The target is a DUF3848 domain-containing protein from Eubacteriales.

Target sequence, which may be one domain of the protein: MTKQQMKVVAQAEHEMFCLRDLLEGSVPAKVMNRAYEYVIKQDLLSVLRETPLTHQQLSVLTPQRRPLDFLYRLWLKTEYSHIDALRSAVRRETRRIYLKRQTEAFRKEHPMG

Starting minibinder sequence: MSEEEEEFLRKAEEVAERVVKKHRKKGADFVSLSIFKEAMRELKRELGDDAVIDEDQYWIFEDLLYDEFDRSS

Computed backbone of the complex, before any changes:
Amino acid sequence: MTKQQMKVVAQAEHEMFCLRDLLEGSVPAKVMNRAYEYVIKQDLLSVLRETPLTHQQLSVLTPQRRPLDFLYRLWLKTEYSHIDALRSAVRRETRRIYLKRQTEAFRKEHPMG
Amino acid sequence: MSEEEEEFLRKAEEVAERVVKKHRKKGADFVSLSIFKEAMRELKRELGDDAVIDEDQYWIFEDLLYDEFDRSS
């Protein structure tokens, strides 16, 4: 990971600590209302830690004091629906399992090949 | 702006300046997590140890720390 990306990750880690600190001081109802934001920001932090970014991509993030919130706000503006993603995953994985079972049933009927 | 908001800002600016000045003498050039934790502890003592810092105040204080480091860079 480049020095530039390490700086962005360090800044994001600082931001994540601050968010957690704020939520730990909040009443439970407020914490629950922000659960989606918290999980998405944890995932964004993992993306920043695990996904090499180019210098050009990092140049957008290095000026941000709160890069997770910056990315989260961009995420909210996408037409991506969390429910649509879950729907797609459910459809894809249940079909994959069904097809695997059909392949296993075929092999039982034709064990020599 | 309310008297309470003005008093918060005055104390927050004083703490940010003091903490940043201390750490710049030690060679720091950015707001590390340890610097932030120290600054927040000092702010809470200035406001009263059981003071509740709302979210707007929390981010305002973090920005004051960043501003203070930027002022010297």

All structures and binding changes described here are computed from predicted interfaces, and none is measured.

## V31A

The V31A variant looks, in the prediction, like a worse binder than the starting design, which remains the running best. Binder V31 lies in a loop and only grazes target H14. With the smaller alanine, the complex cannot be placed reliably, a result that so light a contact does not readily explain.

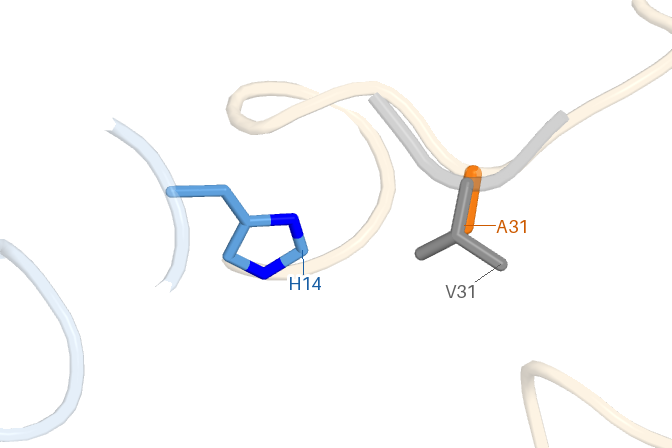
V31A near target H14, laid onto the earlier design's pose, with the old side chain gray, the new one orange and target residues blue. Dashes in these pictures mark polar contacts in a single prediction; the description keeps to bonds found in a majority of the models.

## D67T

Introduced into the running best, D67T produces a predicted loss in binding and is discarded. D67, on the binder's third helix, forms a salt bridge with R65 in a target loop. Threonine leaves no dependable model of the complex, plausibly because it removes the negative charge that pairs with this arginine.

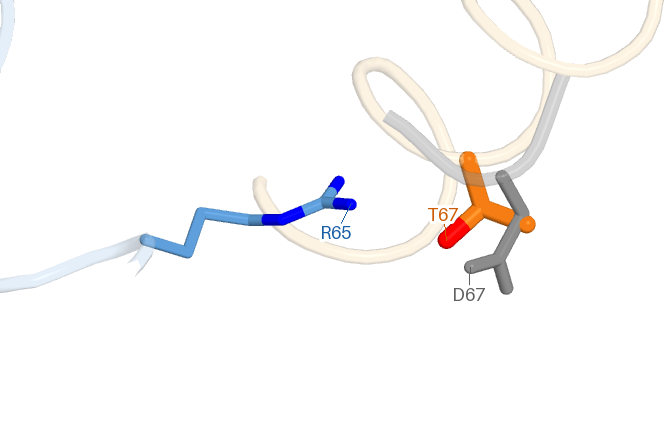
D67T with target R65.

## E7H

On this prediction, E7H would make binding essentially no different, and it is not retained. Position 7 lies on the binder's first helix, where neither glutamate nor histidine makes lasting contact with the target.

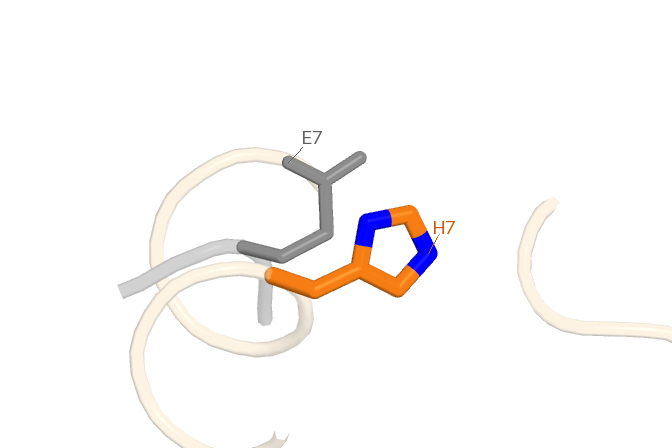
E7H, with no target residue close enough to draw.

## S73A

The S73A variant is predicted to bind neither better nor worse than the running best, which stands. The binder's last residue does not steadily engage the target as serine or alanine, so its hydroxyl appears dispensable.

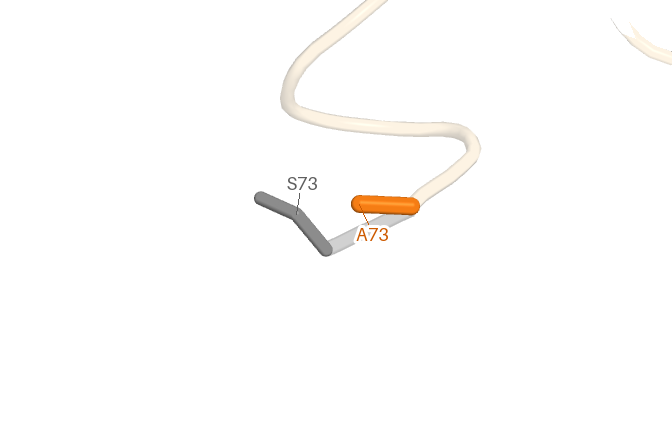
S73A, with no target residue within drawing range.

## D67L+D70G

Introduced together, D67L+D70G produce a computed loss in binding and are dropped. Both aspartates of the third helix form salt bridges with target R65, and without them the binding mode becomes uncertain. Lost charge pairing is a likely cause, although glycine may also destabilize the end of the helix.

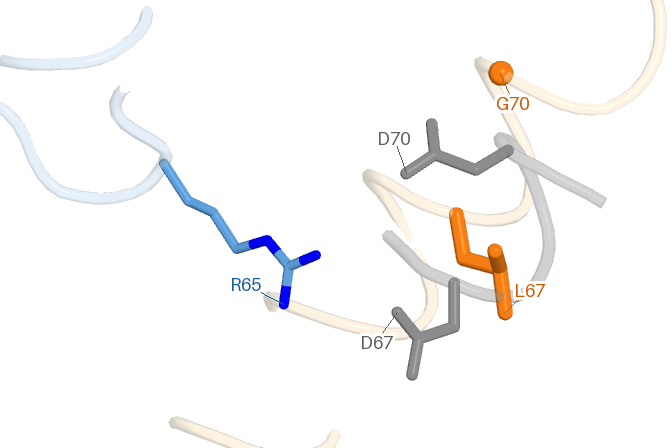
D67L+D70G with target R65.

## L33G+Y66F

On this prediction, L33G+Y66F would leave binding about the same, so the running best is unchanged. L33, on the binder's second helix, rests against target H14 and F17, which glycine only brushes. On the third helix, F66 keeps the tyrosine's packing against target R65 but cannot make its hydrogen bond to Q11.

Elsewhere, binder K37 gains a salt bridge with target D21, while binder Y58 loses its packing against that residue. The gains and losses may offset one another.

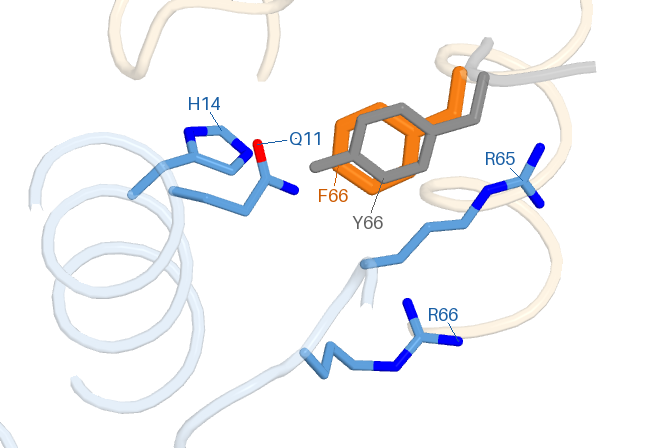
Y66F with target Q11, H14, R65 and R66.

## E55W+Y58W

The E55W+Y58W variant looks like a worse binder in the model and is set aside. On the binder's third helix, E55 meets target L22 and pairs with R34, while Y58 lies against target C18, D21 and L22 and hydrogen bonds to D21. The double tryptophan variant has no well-defined placement. Crowding or the loss of polar contacts could be responsible, and neither mutation can be singled out.

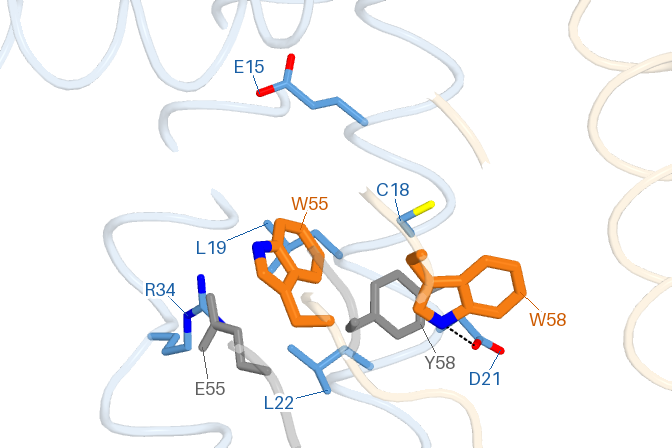
E55W+Y58W with target E15, C18, L19, D21, L22 and R34.

## L33R

Introduced into the running best, L33R produces no net change in predicted binding and is not kept. Arginine preserves the contact with target F17 but gives up H14, and binder Y58 again stops packing against target D21. Since glycine was also tolerated, albeit alongside Y66F, position 33 seems to depend little on leucine.

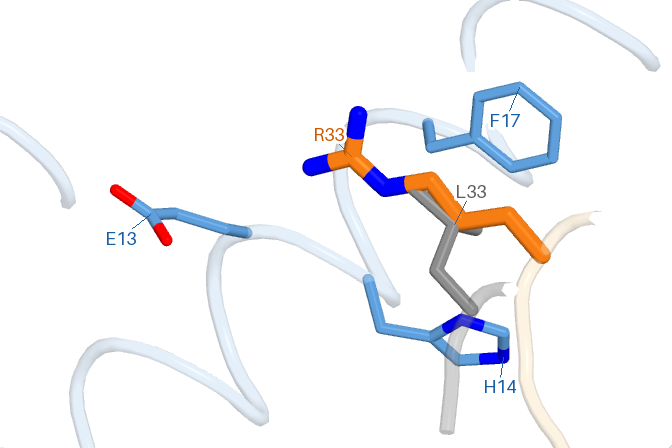
L33R with target E13, H14 and F17.

## F36L+W59E+D67I

On this prediction, F36L+W59E+D67I would make binding weaker, and the variant is rejected. Binder F36, on the second helix, covers target H14 and C18. On the third, W59 spans target C18, L22 and R66, and D67 pairs with R65. No reliable complex emerges once both aromatic rings and the aspartate are replaced. The earlier D67T result suggests that losing D67 could suffice.

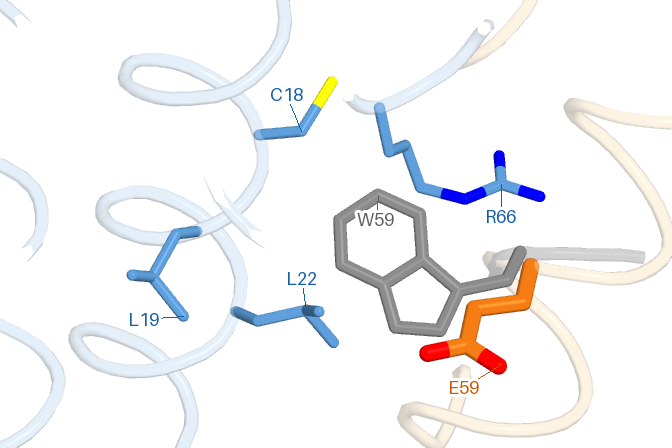
W59E, laid onto the earlier design's pose, with target C18, L19, L22 and R66.

## S32H+K37L+W59Y

The S32H+K37L+W59Y variant looks, by computation, about as good a binder as the running best, which is retained. In the binder's loop, histidine loses the faint contact of S32 with target H14. L37 lies against target F17 as lysine did, suggesting that this contact relies on the hydrocarbon part of the side chain. Y59 still reaches target L22 and R66, though not C18, so tryptophan appears replaceable.

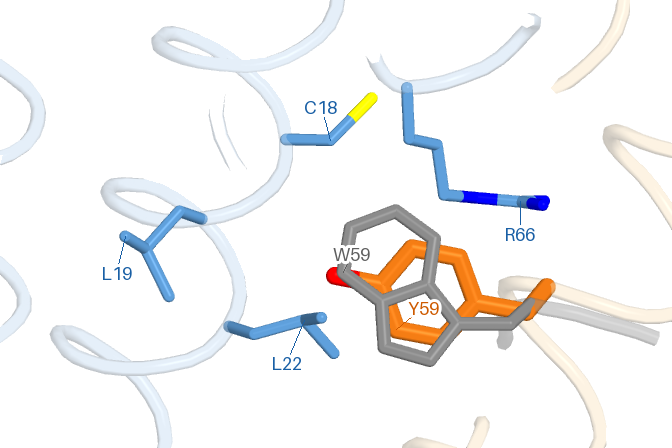
W59Y with target C18, L19, L22 and R66.

## E55N+D67Q

Introduced into the running best, E55N+D67Q produce a predicted loss in binding and are discarded. The neutral amides replace acids that paired with target R34 and R65, respectively, and the model no longer settles on a binding mode. This fits a need for negative charge at binder position 67, although the share due to E55N is unknown.

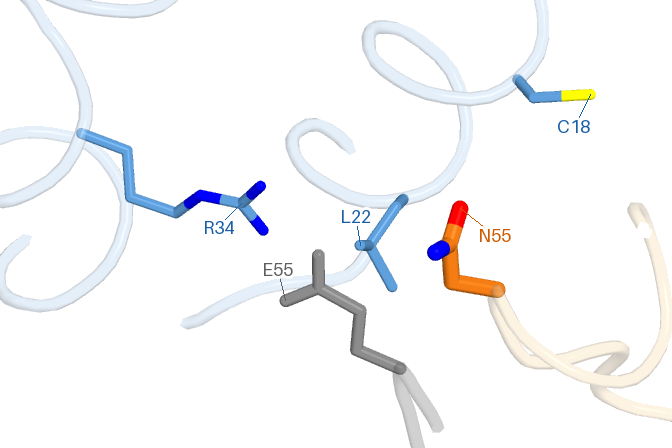
E55N with target C18, L22 and R34.

## E55M+Y58F

On this prediction, E55M+Y58F would make binding stronger, and the variant becomes the running best. Methionine gives up the salt bridge with target R34 but extends the contact from L22 to C18 and L19, a nonpolar patch suited to its flexible side chain. F58 stays against target C18 and D21, losing L22 and the hydrogen bond to D21.

The interface also shifts. Binder F30 now packs against target A10 and binder V31 against H14, while binder L33 moves from H14 and F17 to E13, and binder W59 leaves C18. This comparison alone cannot apportion the gain.

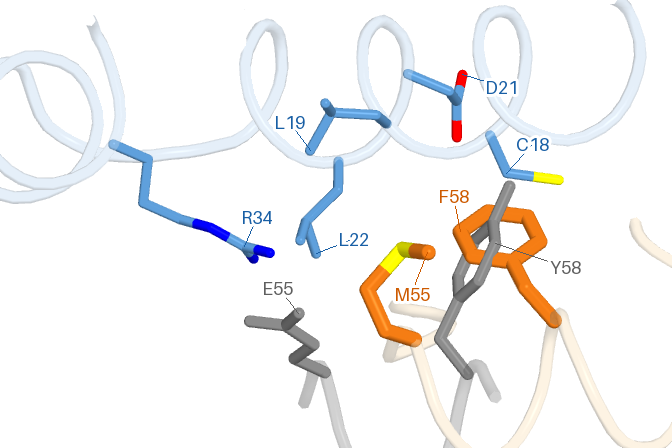
E55M+Y58F with target C18, L19, D21, L22 and R34.

## M55A+D67N

The M55A+D67N variant looks like a far worse binder in the prediction and is dropped. Alanine is too short to cover target C18, L19 and L22 as methionine does, and asparagine resembles aspartate but lacks its charge for target R65. Either loss could underlie the absence of a credible complex.

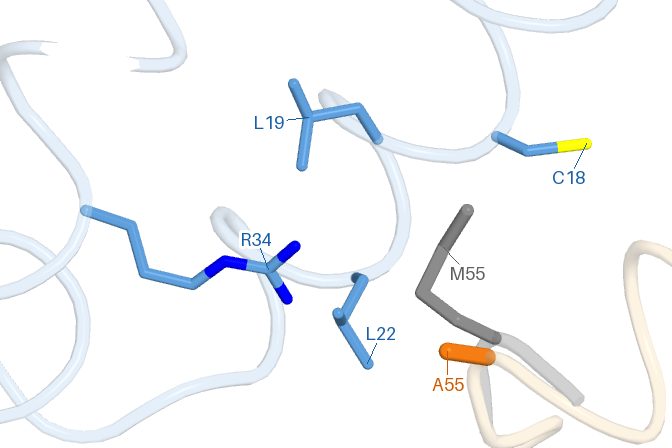
M55A, laid onto the earlier design's pose, with target C18, L19, L22 and R34.

## F58Y

Introduced into the running best, F58Y produces a large predicted gain in binding and is carried forward. The restored tyrosine regains the hydrogen bond to target D21 and the contact with L22, and binder E62 now also lies against target C18. The hydroxyl probably anchors the ring where nonpolar surface meets an acidic residue.

The running best now differs from the start only by E55M. The previous gain therefore appears to have come from methionine, despite Y58F.

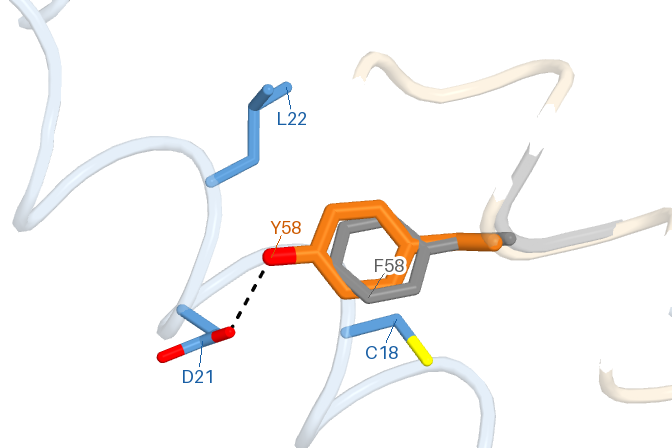
F58Y with target C18, D21 and L22.

## K26L+W59N+E62M

On this prediction, K26L+W59N+E62M would make binding stronger, and all three mutations enter the running best. Position 26, on the binder's first helix, has no persistent target contact before or after. W59, by now lying against target R66 and D69, gives way to an asparagine that packs against R66 and hydrogen bonds to it, including through the backbone. M62, on the third helix, trades a salt bridge with R66 for packing across target H14, C18 and R66.

Binder D29 also gains a salt bridge with target K3, and binder F30 reaches target K7. A polar partner for R66 next to broader nonpolar coverage may explain the gain, but no mutation is tested alone.

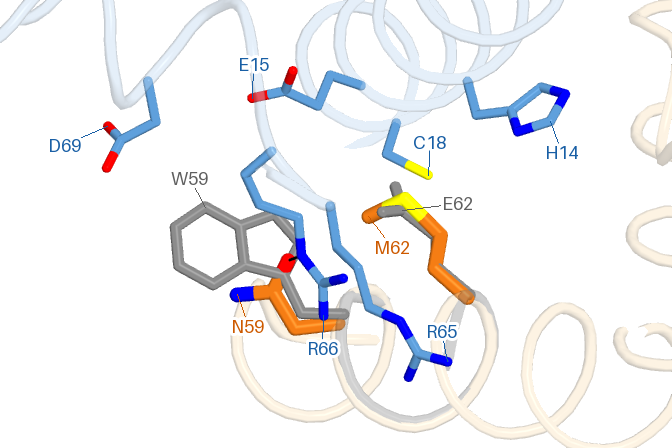
W59N+E62M with target H14, E15, C18, R65, R66 and D69.

## F36M+M55K+D70T

The F36M+M55K+D70T variant is predicted to be a far worse binder and is rejected. It removes the ring covering target H14, F17 and C18, puts a positive charge where methionine met target L19 and L22, and neutralizes a partner of target R65. The complex cannot be modelled with confidence, and any of these changes may contribute.

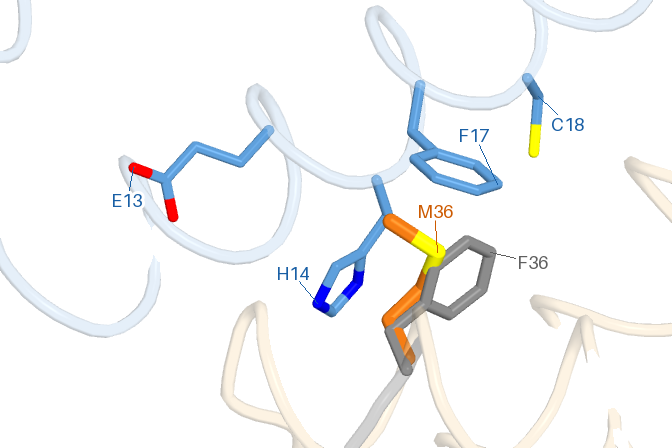
F36M, laid onto the earlier design's pose, with target E13, H14, F17 and C18.

## I60Y

Introduced into the running best, I60Y produces no net change in computed binding and is not adopted. Both side chains at this third-helix position only skim target R66, so the larger ring apparently finds no further surface to use.

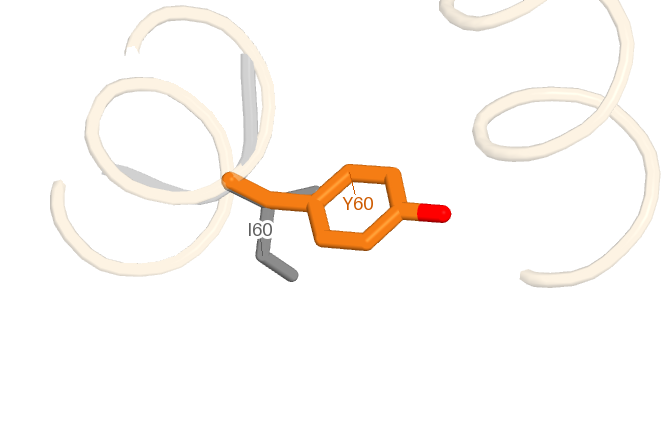
I60Y, with no target residue near enough to be drawn.

## M55E+L64I

On this prediction, M55E+L64I would make binding about the same, and the running best stands. Glutamate loses target L19, keeps L22 and recovers the salt bridge with R34, though it sits near the like charge of target E37. Position 64, on the third helix, makes no stable target contact as either residue. The earlier advantage of methionine thus seems to depend on context, perhaps mattering less once positions 59 and 62 have changed.

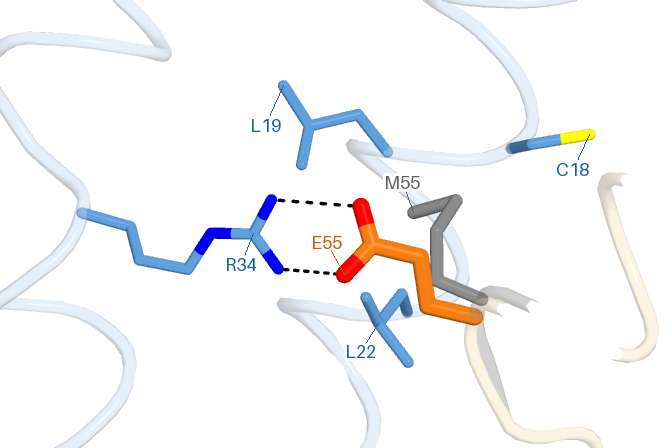
M55E with target C18, L19, L22 and R34.

## L33N+N59H+Y66N

The L33N+N59H+Y66N variant looks like a much worse binder in the model and is discarded. In the running best, L33 contacts target E13, N59 hydrogen bonds to target R66, and Y66 lies across target Q11, H14 and R65 with a hydrogen bond to H14. The variant has no trustworthy placement. Given the earlier tolerance at position 33, losing the ring at 66 or the asparagine at 59 is the likelier cause.

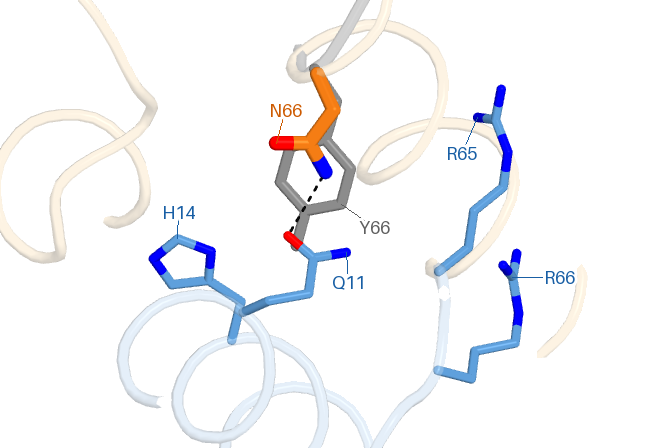
Y66N with target Q11, H14, R65 and R66.

## What the target asks of a binder

The best design overall carries K26L+E55M+W59N+E62M. Its interface is modelled with confidence, and its predicted binding is far better than that of the start.

Final sequence: MSEEEEEFLRKAEEVAERVVKKHRKLGADFVSLSIFKEAMRELKRELGDDAVIDMDQYNIFMDLLYDEFDRSS

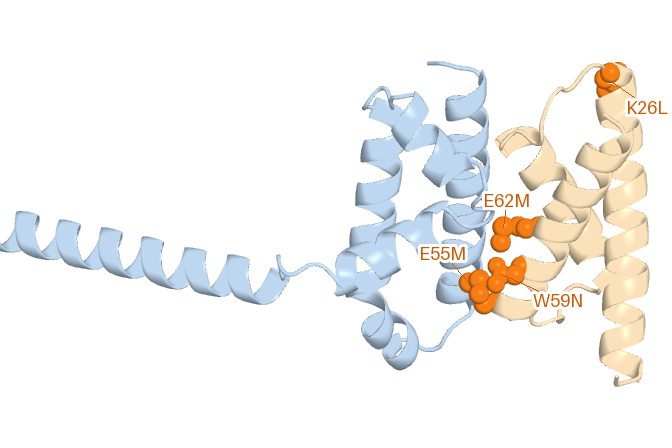
The final complex, with the target pale blue, the binder pale orange and side chains that differ from the start as orange spheres.

The predictions favor a binder that covers the target's helical face from H14 to L22 and offers negative charge to the loop residues R65 and R66. The clearest preferences are tyrosine at binder position 58, which combines packing with a hydrogen bond to target D21, and aspartate at 67, opposite target R65. Every variant lacking D67 fares worse. Binder D63 and D70 complete this acidic patch, although neither is tested alone.

Position 55 suits methionine against target L19 and L22, with glutamate comparable in the final context. Asparagine at 59 and methionine at 62 are favored as part of a joint change, giving target R66 a hydrogen-bonding partner and covering H14 and C18. Aromatic rings at 36 and 66 appear worth keeping, on evidence from combined mutations only. Binder D29, F30 and V31 extend the interface along target K3 to H14, and valine is preferred to alanine at 31.

The predictions argue against neutralizing the acidic patch, removing the hydroxyl of Y58, or placing tryptophan at both 55 and 58. The substitutions tried at binder positions 7, 32, 33, 37, 60, 64 and 73 offer no evident gain.